The target is a CAAX protease, or possibly one domain of it: MSDAFADVAKMKKIKEDIKNHEGQLVELTLENGRKREKNKIGRLIEVYSSLFIVEYKDEATVPGEIENTYVESYTYSDILTEKTLIHYFD

The starting binder is an antibody Fv: VH: QVQLVQSGAEVKKPGSSVKVSCKASGYTLDYNLIHWVRQAPGQGLEWMGEILFKDGATDYNQRFKGRVTITADESTSTAYMELSSLRSEDTAVYYCARVDLSGGYTMDIWGQGTLVTVSS VL: DIVMTQTPLSLSVTPGQPASISCRSSQSLQNVRGGNRLHWYLQKPGQSPQLLIYEASNRASGVPDRFSGSGSGTDFTLKISRVEAEDVGVYYCMQSRRGPFTFGQGTKLEIK

The predicted pose of the binder on its target:
């Protein structure tokens, strides 16, 4: 199988895996060389054909403050090229 | 300030194609999504498809059965929508709109619209 | 495809009176966090559509507080507490829960 066909099959599997994990916690890591950055754990809240969305929580630093949430979007091509790594906890 | 500026009105014959441009200015960039929506005279809004500028990923409304092709040129911040095999019922105003992911995948900024008239 | 049904399709209102528009979806628009992916747009005569309400109940920037949205799941309502002349146009609900994204048929609001 040529490299082009292998990439199509890998992309299909990536999209299927992410779709099958909608609603679940996932861990995302930005790969940028040998940095030892803490991974982020968030909830996979929406899956679209072009991208997926993960919701994270900001830790409240002052007692009584409202806990904030924020979202980040991710492309499937960043997963395919391993620019972003995704881990499922199942 | 973010703006979407579309190409001008067109008159086309049945069986031909039209390509509408949508240039974004005053941007913020990562994961820019553009929707295409059309509106026939006196009718409602119809979603045609979308494109993600970052990697060219597209999604299409199957109602157009491969007649629509959406492309983007990131270097010029311009999206394009091409509709082929035109019929009289394709007469409509065609809009592009920017997607706001933080607002729940809404269209918060719209182009001015491009009238495409298909007549023989 | 998720079908969006608006009622009424046409409304004629005396200035200062309230108006209410209903939108029903064929499937739940809640995401896994309970957020409702239902939005309202207003298209004034001769203009492009503009976002009015997002996620069922949040007013977009610059939208007067006489506009309010409510509902959850499959049933949603847009209310105008006191209609003004500038509110004339066509109101559309739209779902962003699942592609293809779909609009209601529109509700034309006119002043008596």
């Amino acid at each position: 199988m040529s490299d082009a066909f292998a990439d199509v099959a890998k992309m299909k599997k990536i999209k299927e895996d992410i779709k099958n994990h909608e609603g679940q916690l996932v861990e995302l890591t930005l790969e940028n060389g040998r940095k030892r950055e803490k991974n982020k754990i968030g909830r996979l809240i929406e899956v679209y054909s072009s991208l997926f969305i993960v919701e994270y929580k900001d830790e409240a630093t002052v007692p009584g403050e409202i806990e904030n949430t924020y979202v980040e979007s991710y492309t499937y091509s960043d997963i395919l090229t391993e620019k972003t790594l995704i881990h499922y906890f199942d | 300030q973010v703006q979407l500026v579309q190409s001008g009105a067109e008159v086309k014959k049945p069986g031909s194609s039209v390509k509408v441009s949508c240039k974004a200015s005053g941007y913020t960039l990562d994961y820019n999504l553009i929707h295409w929506v059309r509106q026939a005279p006196g009718q409602g809004l119809e979603w045609m498809g979308e494109i993600l500028f970052k990697d060219g990923a597209t999604d299409y409304n199957q109602r157009f059965k491969g007649r629509v092709t959406i492309t983007a040129d990131e270097s010029t911040s311009t999206a394009y929508m091409e509709l082929s095999s035109l019929r009289s019922e394709d007469t409509a105003v065609y809009y592009c709109a920017r997607v706001d992911l933080s607002g729940g995948y809404t269209m918060d900024i719209w182009g001015q619209g491009t009238l495409v008239t298909v007549s023989s | 495809d998720i079908v969006m049904t608006q009622t009424p399709l046409s409304l004629s209102v005396t200035p200062g009176q309230p108006a209410s528009i209903s939108c029903r979806s064929s499937q739940s628009l809640q995401n896994v966090r309970g957020g409702n992916r239902l939005h309202w747009y207003l298209q004034k005569p001769g203009q492009s559509p503009q976002l009015l309400i997002y996620e069922a109940s949040n007013r977009a920037s610059g939208v007067p507080d006489r506009f309010s949205g409510s509902g959850s799941g499959t049933d949603f309502t847009l209310k105008i507490s006191r209609v003004e002349a500038e509110d004339v146009g066509v109101y559309y609900c739209m779902q962003s829960r699942r592609g293809p994204f779909t609009f209601g048929q529109g509700t034309k609001l006119e002043i008596k």

Numbering runs sequentially along each chain, not by an antibody scheme. The site centres on a target loop, Y48, S49, S50 and L51. The light chain also meets target E22, G23, I45, E46 and E55, while the heavy chain reaches target S73, T75, S77 and D78.

All structures and binding outcomes here are computed predictions, not laboratory measurements. Each round mutates the template, meaning the best design so far.

Is the predicted effect of heavy-chain K54R with light-chain F101L on affinity positive, negative or null? Strongly negative. In the template, the lysine forms a salt bridge with target D78 and the phenylalanine rests against target Y48. The variant cannot be placed reliably on the target. Arginine keeps the charge and leucine stays hydrophobic, so shape may matter at one or both positions.

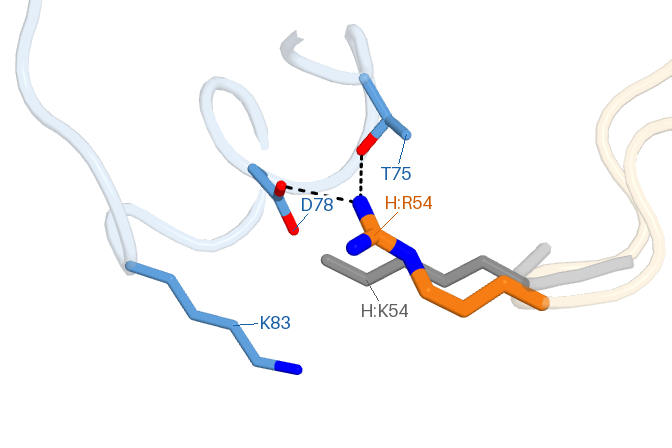
Heavy-chain K54R near target T75, D78 and K83, with the old side chain gray, the new one orange and target residues blue. The close-ups each come from a single predicted structure, whose polar contacts are dashed; some don't hold up in repeat predictions, and the text doesn't count them.

Would light-chain V32W with R33Y make a stronger or a weaker candidate? Much weaker, the prediction says. The valine fits against target G23 and I45, and the arginine touches I45 while pairing with target E55. No dependable pose emerges afterwards. Perhaps two aromatic rings are too bulky for this stretch of CDR-L1.

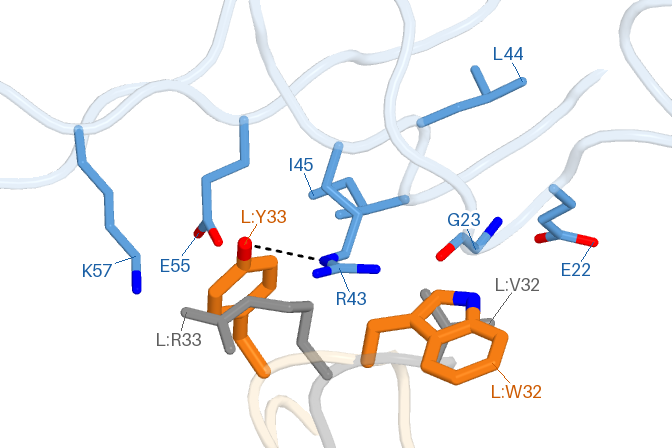
Light-chain V32W and R33Y near target G23, I45 and E55.

What is the verdict on light-chain R97H with F101V? Highly detrimental to modelled binding. The arginine pairs with target E22, whereas histidine is shorter and mostly uncharged. Valine offers target Y48 much less surface than phenylalanine does. Either loss could explain why the variant has no convincing fit.

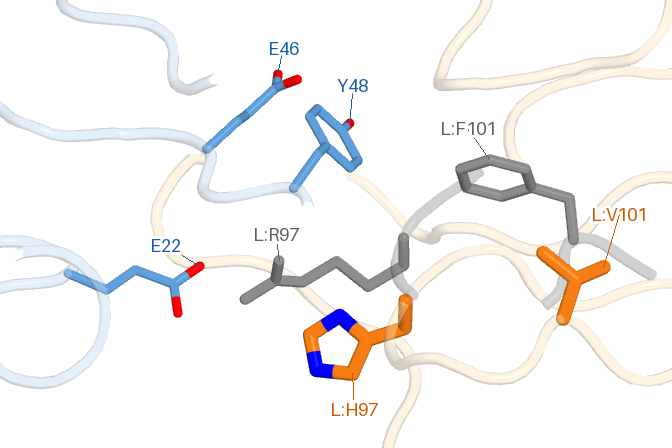
Light-chain R97H and F101V beside target E22, E46 and Y48.

If we make heavy-chain Y31A and D59T, would you expect a stronger or weaker binder? Far weaker, as computed. The tyrosine lies on target S73 and T75, and the aspartate hydrogen-bonds to target S49. Alanine removes the ring and threonine the carboxylate, but with the new pose uncertain, we cannot apportion blame.

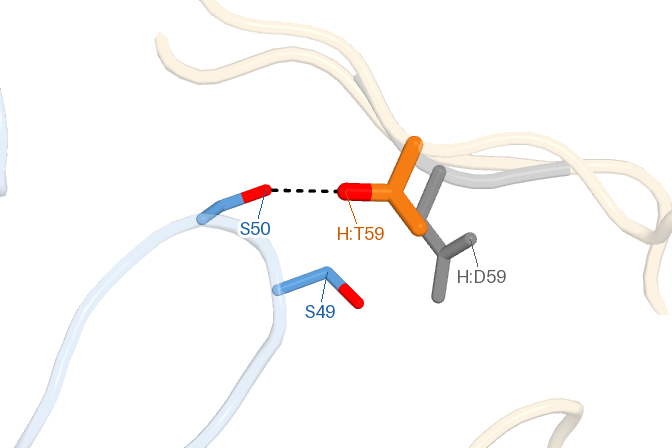
Heavy-chain D59T beside target S49 and S50.

Suppose someone claims that light-chain N31Q with R33M beats the template. Do you agree? Disagree; it is predicted to bind much worse. Glutamine lengthens a side chain that already touches target E46, and methionine cannot replace arginine's salt bridge to target E55. The complex becomes too uncertain to show whether either matters.

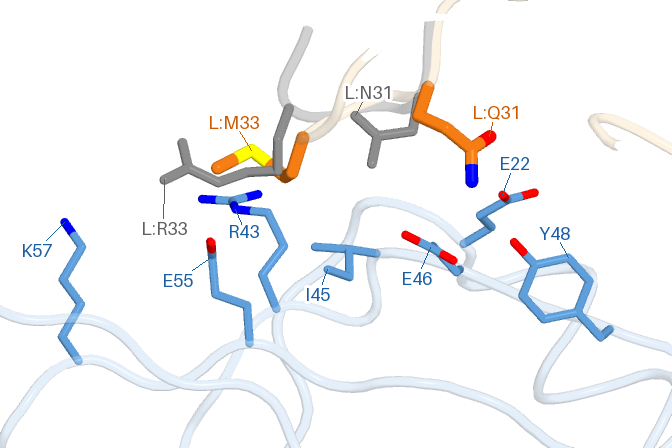
Light-chain N31Q and R33M near target I45, E46 and E55.

Is heavy-chain Y31F with light-chain R33Y an improvement? No, it is a large predicted step backward, without a trustworthy pose. The first mutation only removes a hydroxyl from the ring on target S73 and T75. The second again substitutes tyrosine for the arginine beside target I45 and E55. That makes tyrosine a suspect there, though neither round tests it alone.

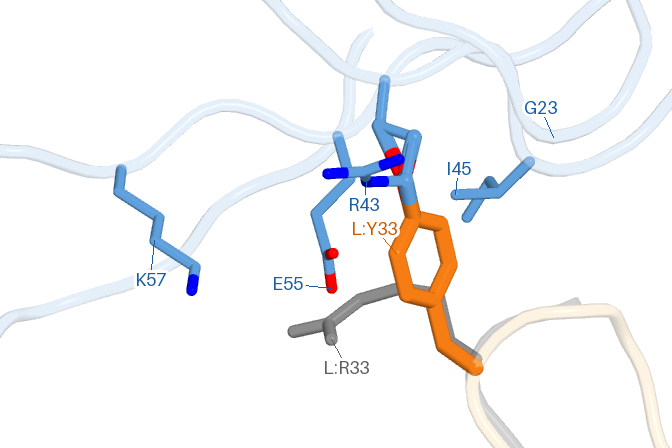
Light-chain R33Y near target I45, E55 and K57.

Do heavy-chain L52R and Y105F have a positive, negative or null effect on computed affinity? Sharply negative. Leucine sits against target S50 and T75, where a long, charged side chain may be hard to accommodate. Phenylalanine keeps the ring that meets target Y48 but drops its hydroxyl. The variant's placement is too doubtful to reveal new contacts.

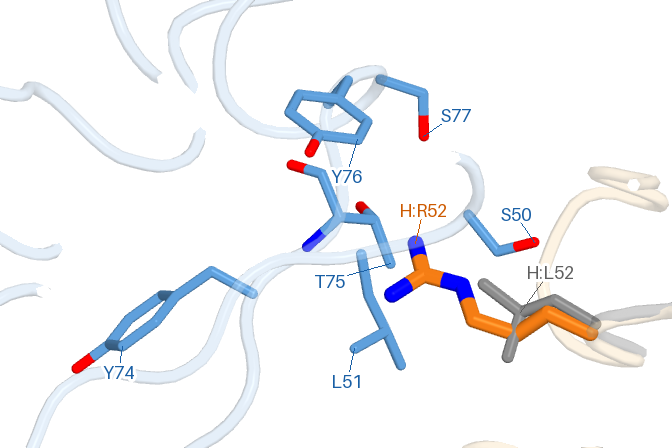
Heavy-chain L52R, laid onto the template's pose, near target S50, L51 and T75.

Would heavy-chain Y105D with light-chain R98L be a stronger or weaker candidate? Much weaker, by prediction, with no settled pose. Aspartate replaces an aromatic neighbour of target Y48 with a small charged group, and leucine gives up a salt bridge to target E22. Both are plausible costs.

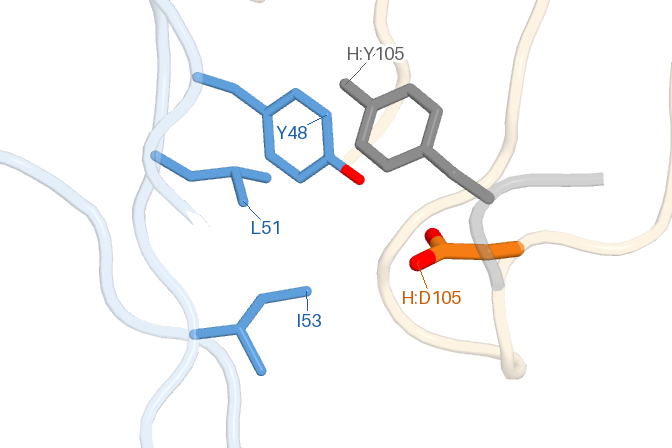
Heavy-chain Y105D beside target Y48, L51 and I53.

Your verdict on heavy-chain Y31N with light-chain R98Y? Very detrimental to predicted binding. Asparagine cannot cover target S73 and T75 as a ring does, and tyrosine offers no positive charge to target E22. Either might account for the lack of a credible complex. The starting design is still the template.

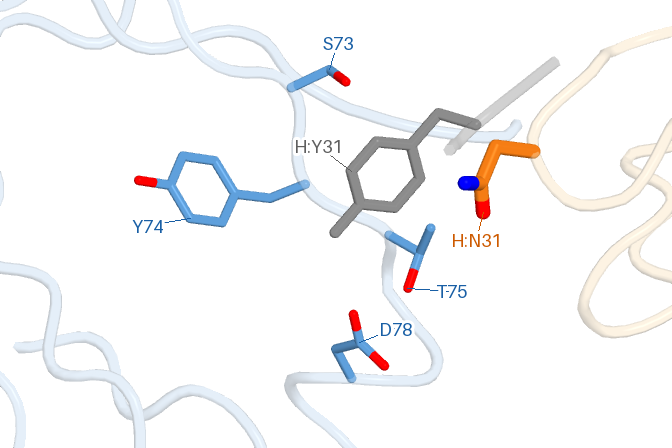
Heavy-chain Y31N near target S73, Y74, T75 and D78.

With heavy-chain A57T and L101V, would you call the result a stronger or weaker binder? Far stronger, the prediction says. Threonine keeps alanine's contact with target S50. Valine, though smaller than leucine, retains target L51 and also touches target I53. Elsewhere, heavy-chain Y105 gains contact with target L51, and light-chain N31 gains a hydrogen bond to target E46.

Both new side chains branch close to the backbone, and their compact shapes may let the loops settle more snugly against the target. We cannot credit either alone. Both enter the template.

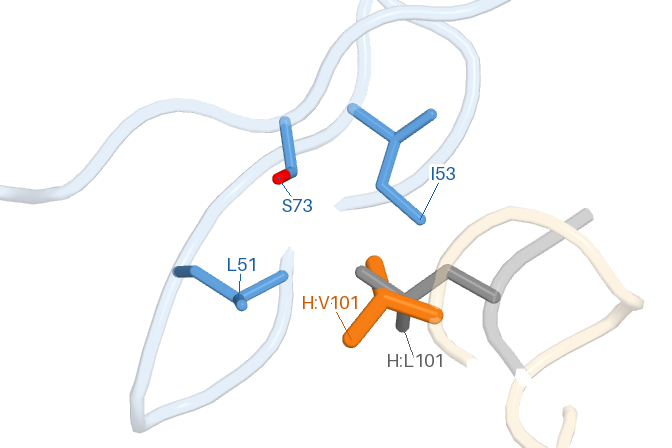
Heavy-chain L101V beside target L51, I53 and S73.

The next claim is that light-chain R33V with G99E betters this new template. Agree or disagree? Agree; it is predicted to bind better. The arginine pairs with target E55 and touches I45, but it now also lies against the like-charged target R43. Valine keeps only the hydrophobic contact with I45, shedding both the salt bridge and a possible repulsion.

In CDR-L3, glycine has no steady contact, whereas glutamate leans on target Y48 and hydrogen-bonds to target S49, including its backbone. The gain could come from either mutation, but the E55 salt bridge is evidently dispensable in this combination. Both mutations are carried forward.

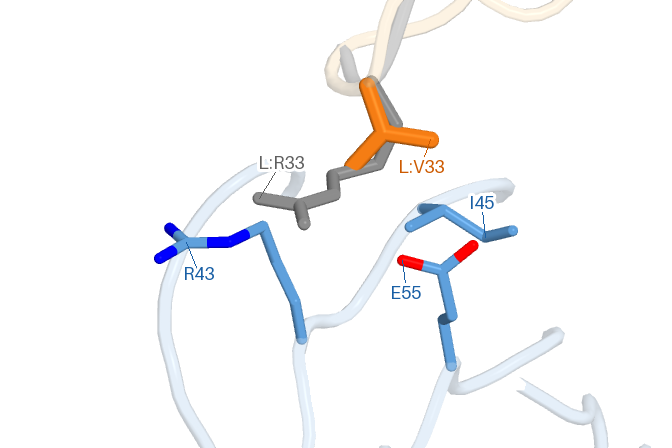
Light-chain R33V beside target R43, I45 and E55.

Does light-chain R97K with E99L improve on the template? No, modelled binding falls a long way, and the pose becomes unreliable. Leucine's side chain cannot make glutamate's hydrogen bonds to target S49. Lysine preserves the charge facing target E22, but may not reproduce the geometry of arginine's broad, flat tip.

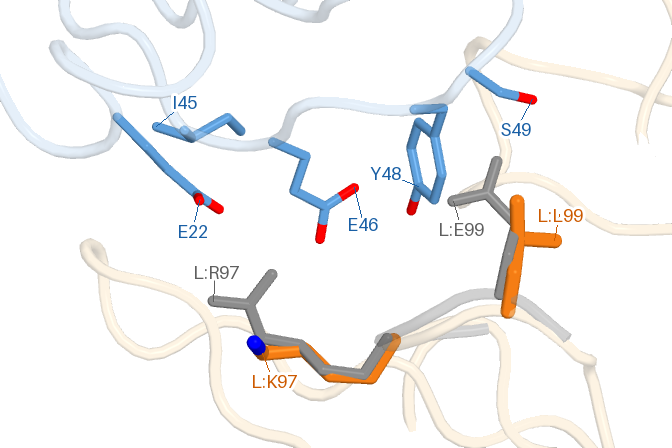
Light-chain R97K and E99L near target E22, Y48 and S49.

Positive, negative or null: what do heavy-chain L52K and Y105D do to predicted affinity? The effect is strongly negative, leaving no clear binding arrangement. In the template, leucine touches target T75, and tyrosine covers target Y48 and L51. As in earlier rounds, charges replace packing side chains at these positions, and the cost of stripping water from them may be responsible.

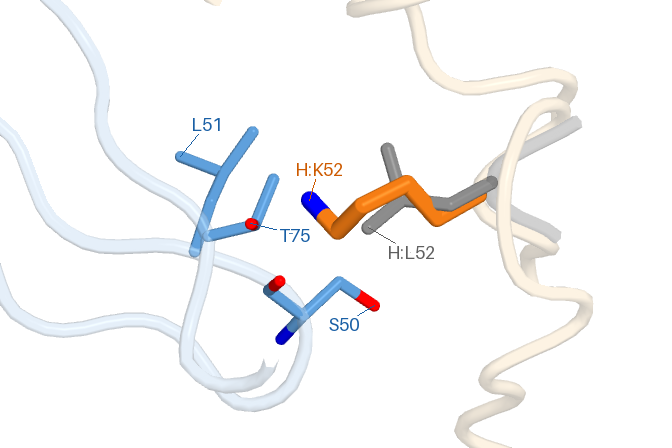
Heavy-chain L52K, laid onto the template's pose, near target S50, L51 and T75.

Would light-chain G35R with R37L be a stronger or weaker candidate? Neither; the predictions are about equal. Leucine still touches target E46 but loses the salt bridge to it. The new arginine, replacing a glycine with no steady contact, pairs with target E55. One bridge may offset the other, or neither may matter much. The template stays.

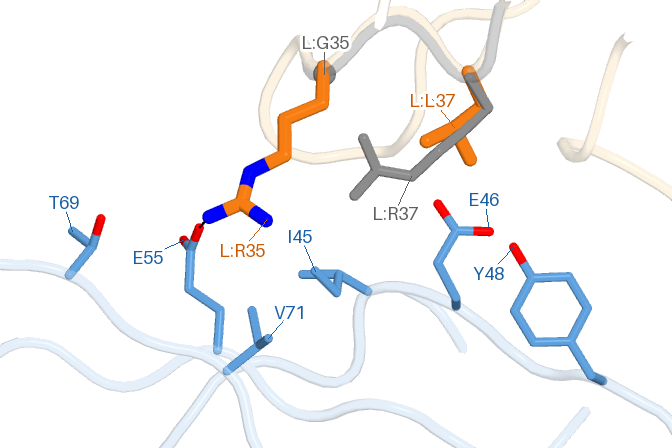
Light-chain G35R and R37L near target I45, E46 and E55.

And the verdict on heavy-chain Y105M with light-chain R37L? Neutral for computed binding, so neither is kept. Methionine covers target Y48 and L51 as tyrosine does, and heavy-chain V101 picks up target S73. Leucine again touches target E46 without a salt bridge. Hydrophobic bulk, even without a ring, appears sufficient at heavy-chain 105 in this pairing.

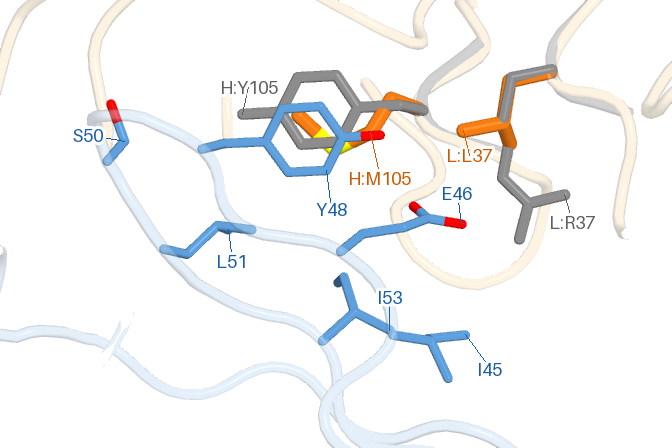
Heavy-chain Y105M and light-chain R37L near target E46, Y48 and L51.

If we make heavy-chain S102P and light-chain R37K, is the binder stronger or weaker? Neither; it is predicted to be comparable, and the template stands. Proline, like serine, only grazes target V71, while lysine preserves both the contact and the salt bridge with target E46. Little changes at the interface, which fits the outcome.

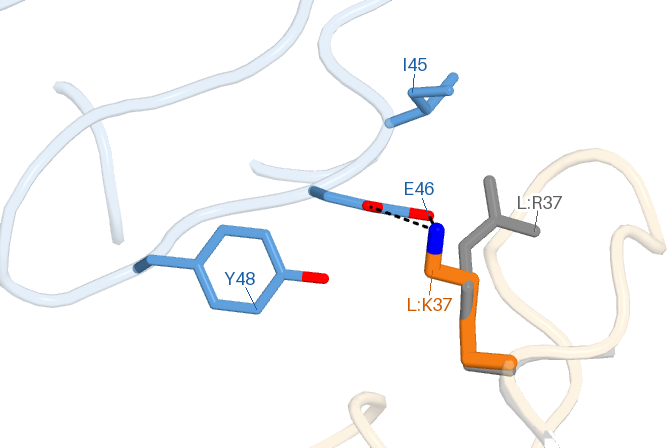
Light-chain R37K beside target I45, E46 and Y48.

Would you agree that heavy-chain N32L with light-chain R37L binds better than the template? Disagree; predicted binding is about equal. Heavy-chain 32 has no steady target contact before or after. Light-chain L37 touches target E46 without the salt bridge, light-chain N31 loses its packing against E46, and light-chain R98 comes near the like-charged target K19. These look like costs, so the contacts do not explain the tie. Neither mutation is kept.

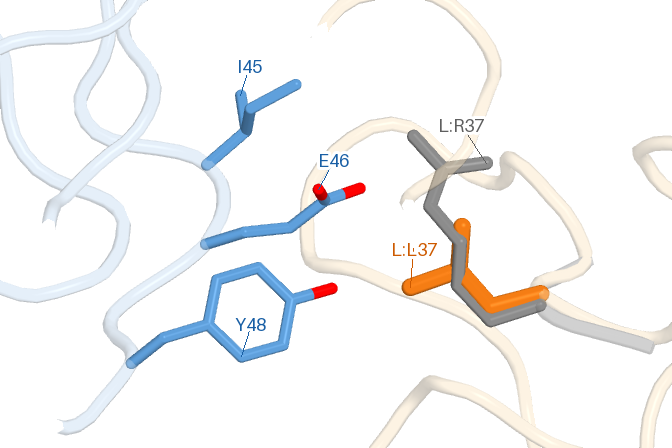
Light-chain R37L beside target I45, E46 and Y48.

The best design overall carries heavy-chain A57T and L101V with light-chain R33V and G99E. It is predicted to bind far better than the start, although confidence in its modelled interface is only moderate.

Its sequence is: VH: QVQLVQSGAEVKKPGSSVKVSCKASGYTLDYNLIHWVRQAPGQGLEWMGEILFKDGTTDYNQRFKGRVTITADESTSTAYMELSSLRSEDTAVYYCARVDVSGGYTMDIWGQGTLVTVSS VL: DIVMTQTPLSLSVTPGQPASISCRSSQSLQNVVGGNRLHWYLQKPGQSPQLLIYEASNRASGVPDRFSGSGSGTDFTLKISRVEAEDVGVYYCMQSRREPFTFGQGTKLEIK

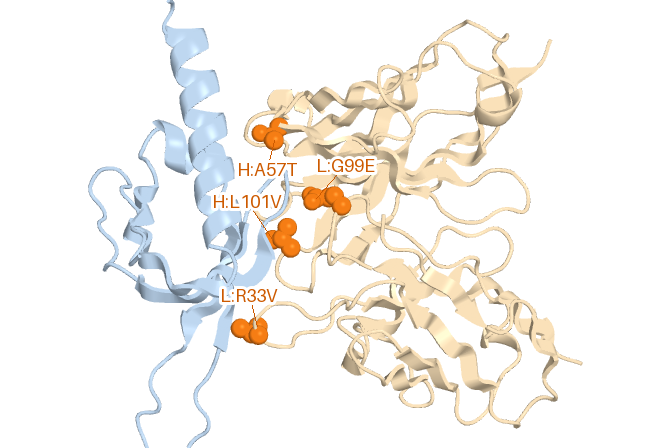
The whole final complex, with the target pale blue, the binder pale orange and side chains that differ from the start as orange spheres.

So what does this target want? The predictions favor hydrophobic cover for target Y48 and L51: phenylalanine at light-chain 101, compact valine at heavy-chain 101, and tyrosine or perhaps methionine at heavy-chain 105. Around these they favor hydrogen-bond partners for the target's serines, with light-chain E99 and heavy-chain D59 at S49, heavy-chain E50 at S50, and heavy-chain D55 at S77. Modest, uncharged side chains complete the packing, with heavy-chain T57 on target S50, heavy-chain L52 on target T75, and light-chain V32 and V33 on target I45.

The favored design also keeps light-chain R97 and R98 opposite target E22, and heavy-chain K54 opposite target D78. Target E46 takes a hydrogen bond from light-chain N31, but its salt bridge with light-chain 37 seems optional.

Because every round pairs two mutations, the warnings remain inferences. The predictions disfavor charged residues in place of heavy-chain L52 or Y105, large rings at light-chain 32 and 33, smaller side chains at light-chain 101, and disturbing the partners of target E22 and S49.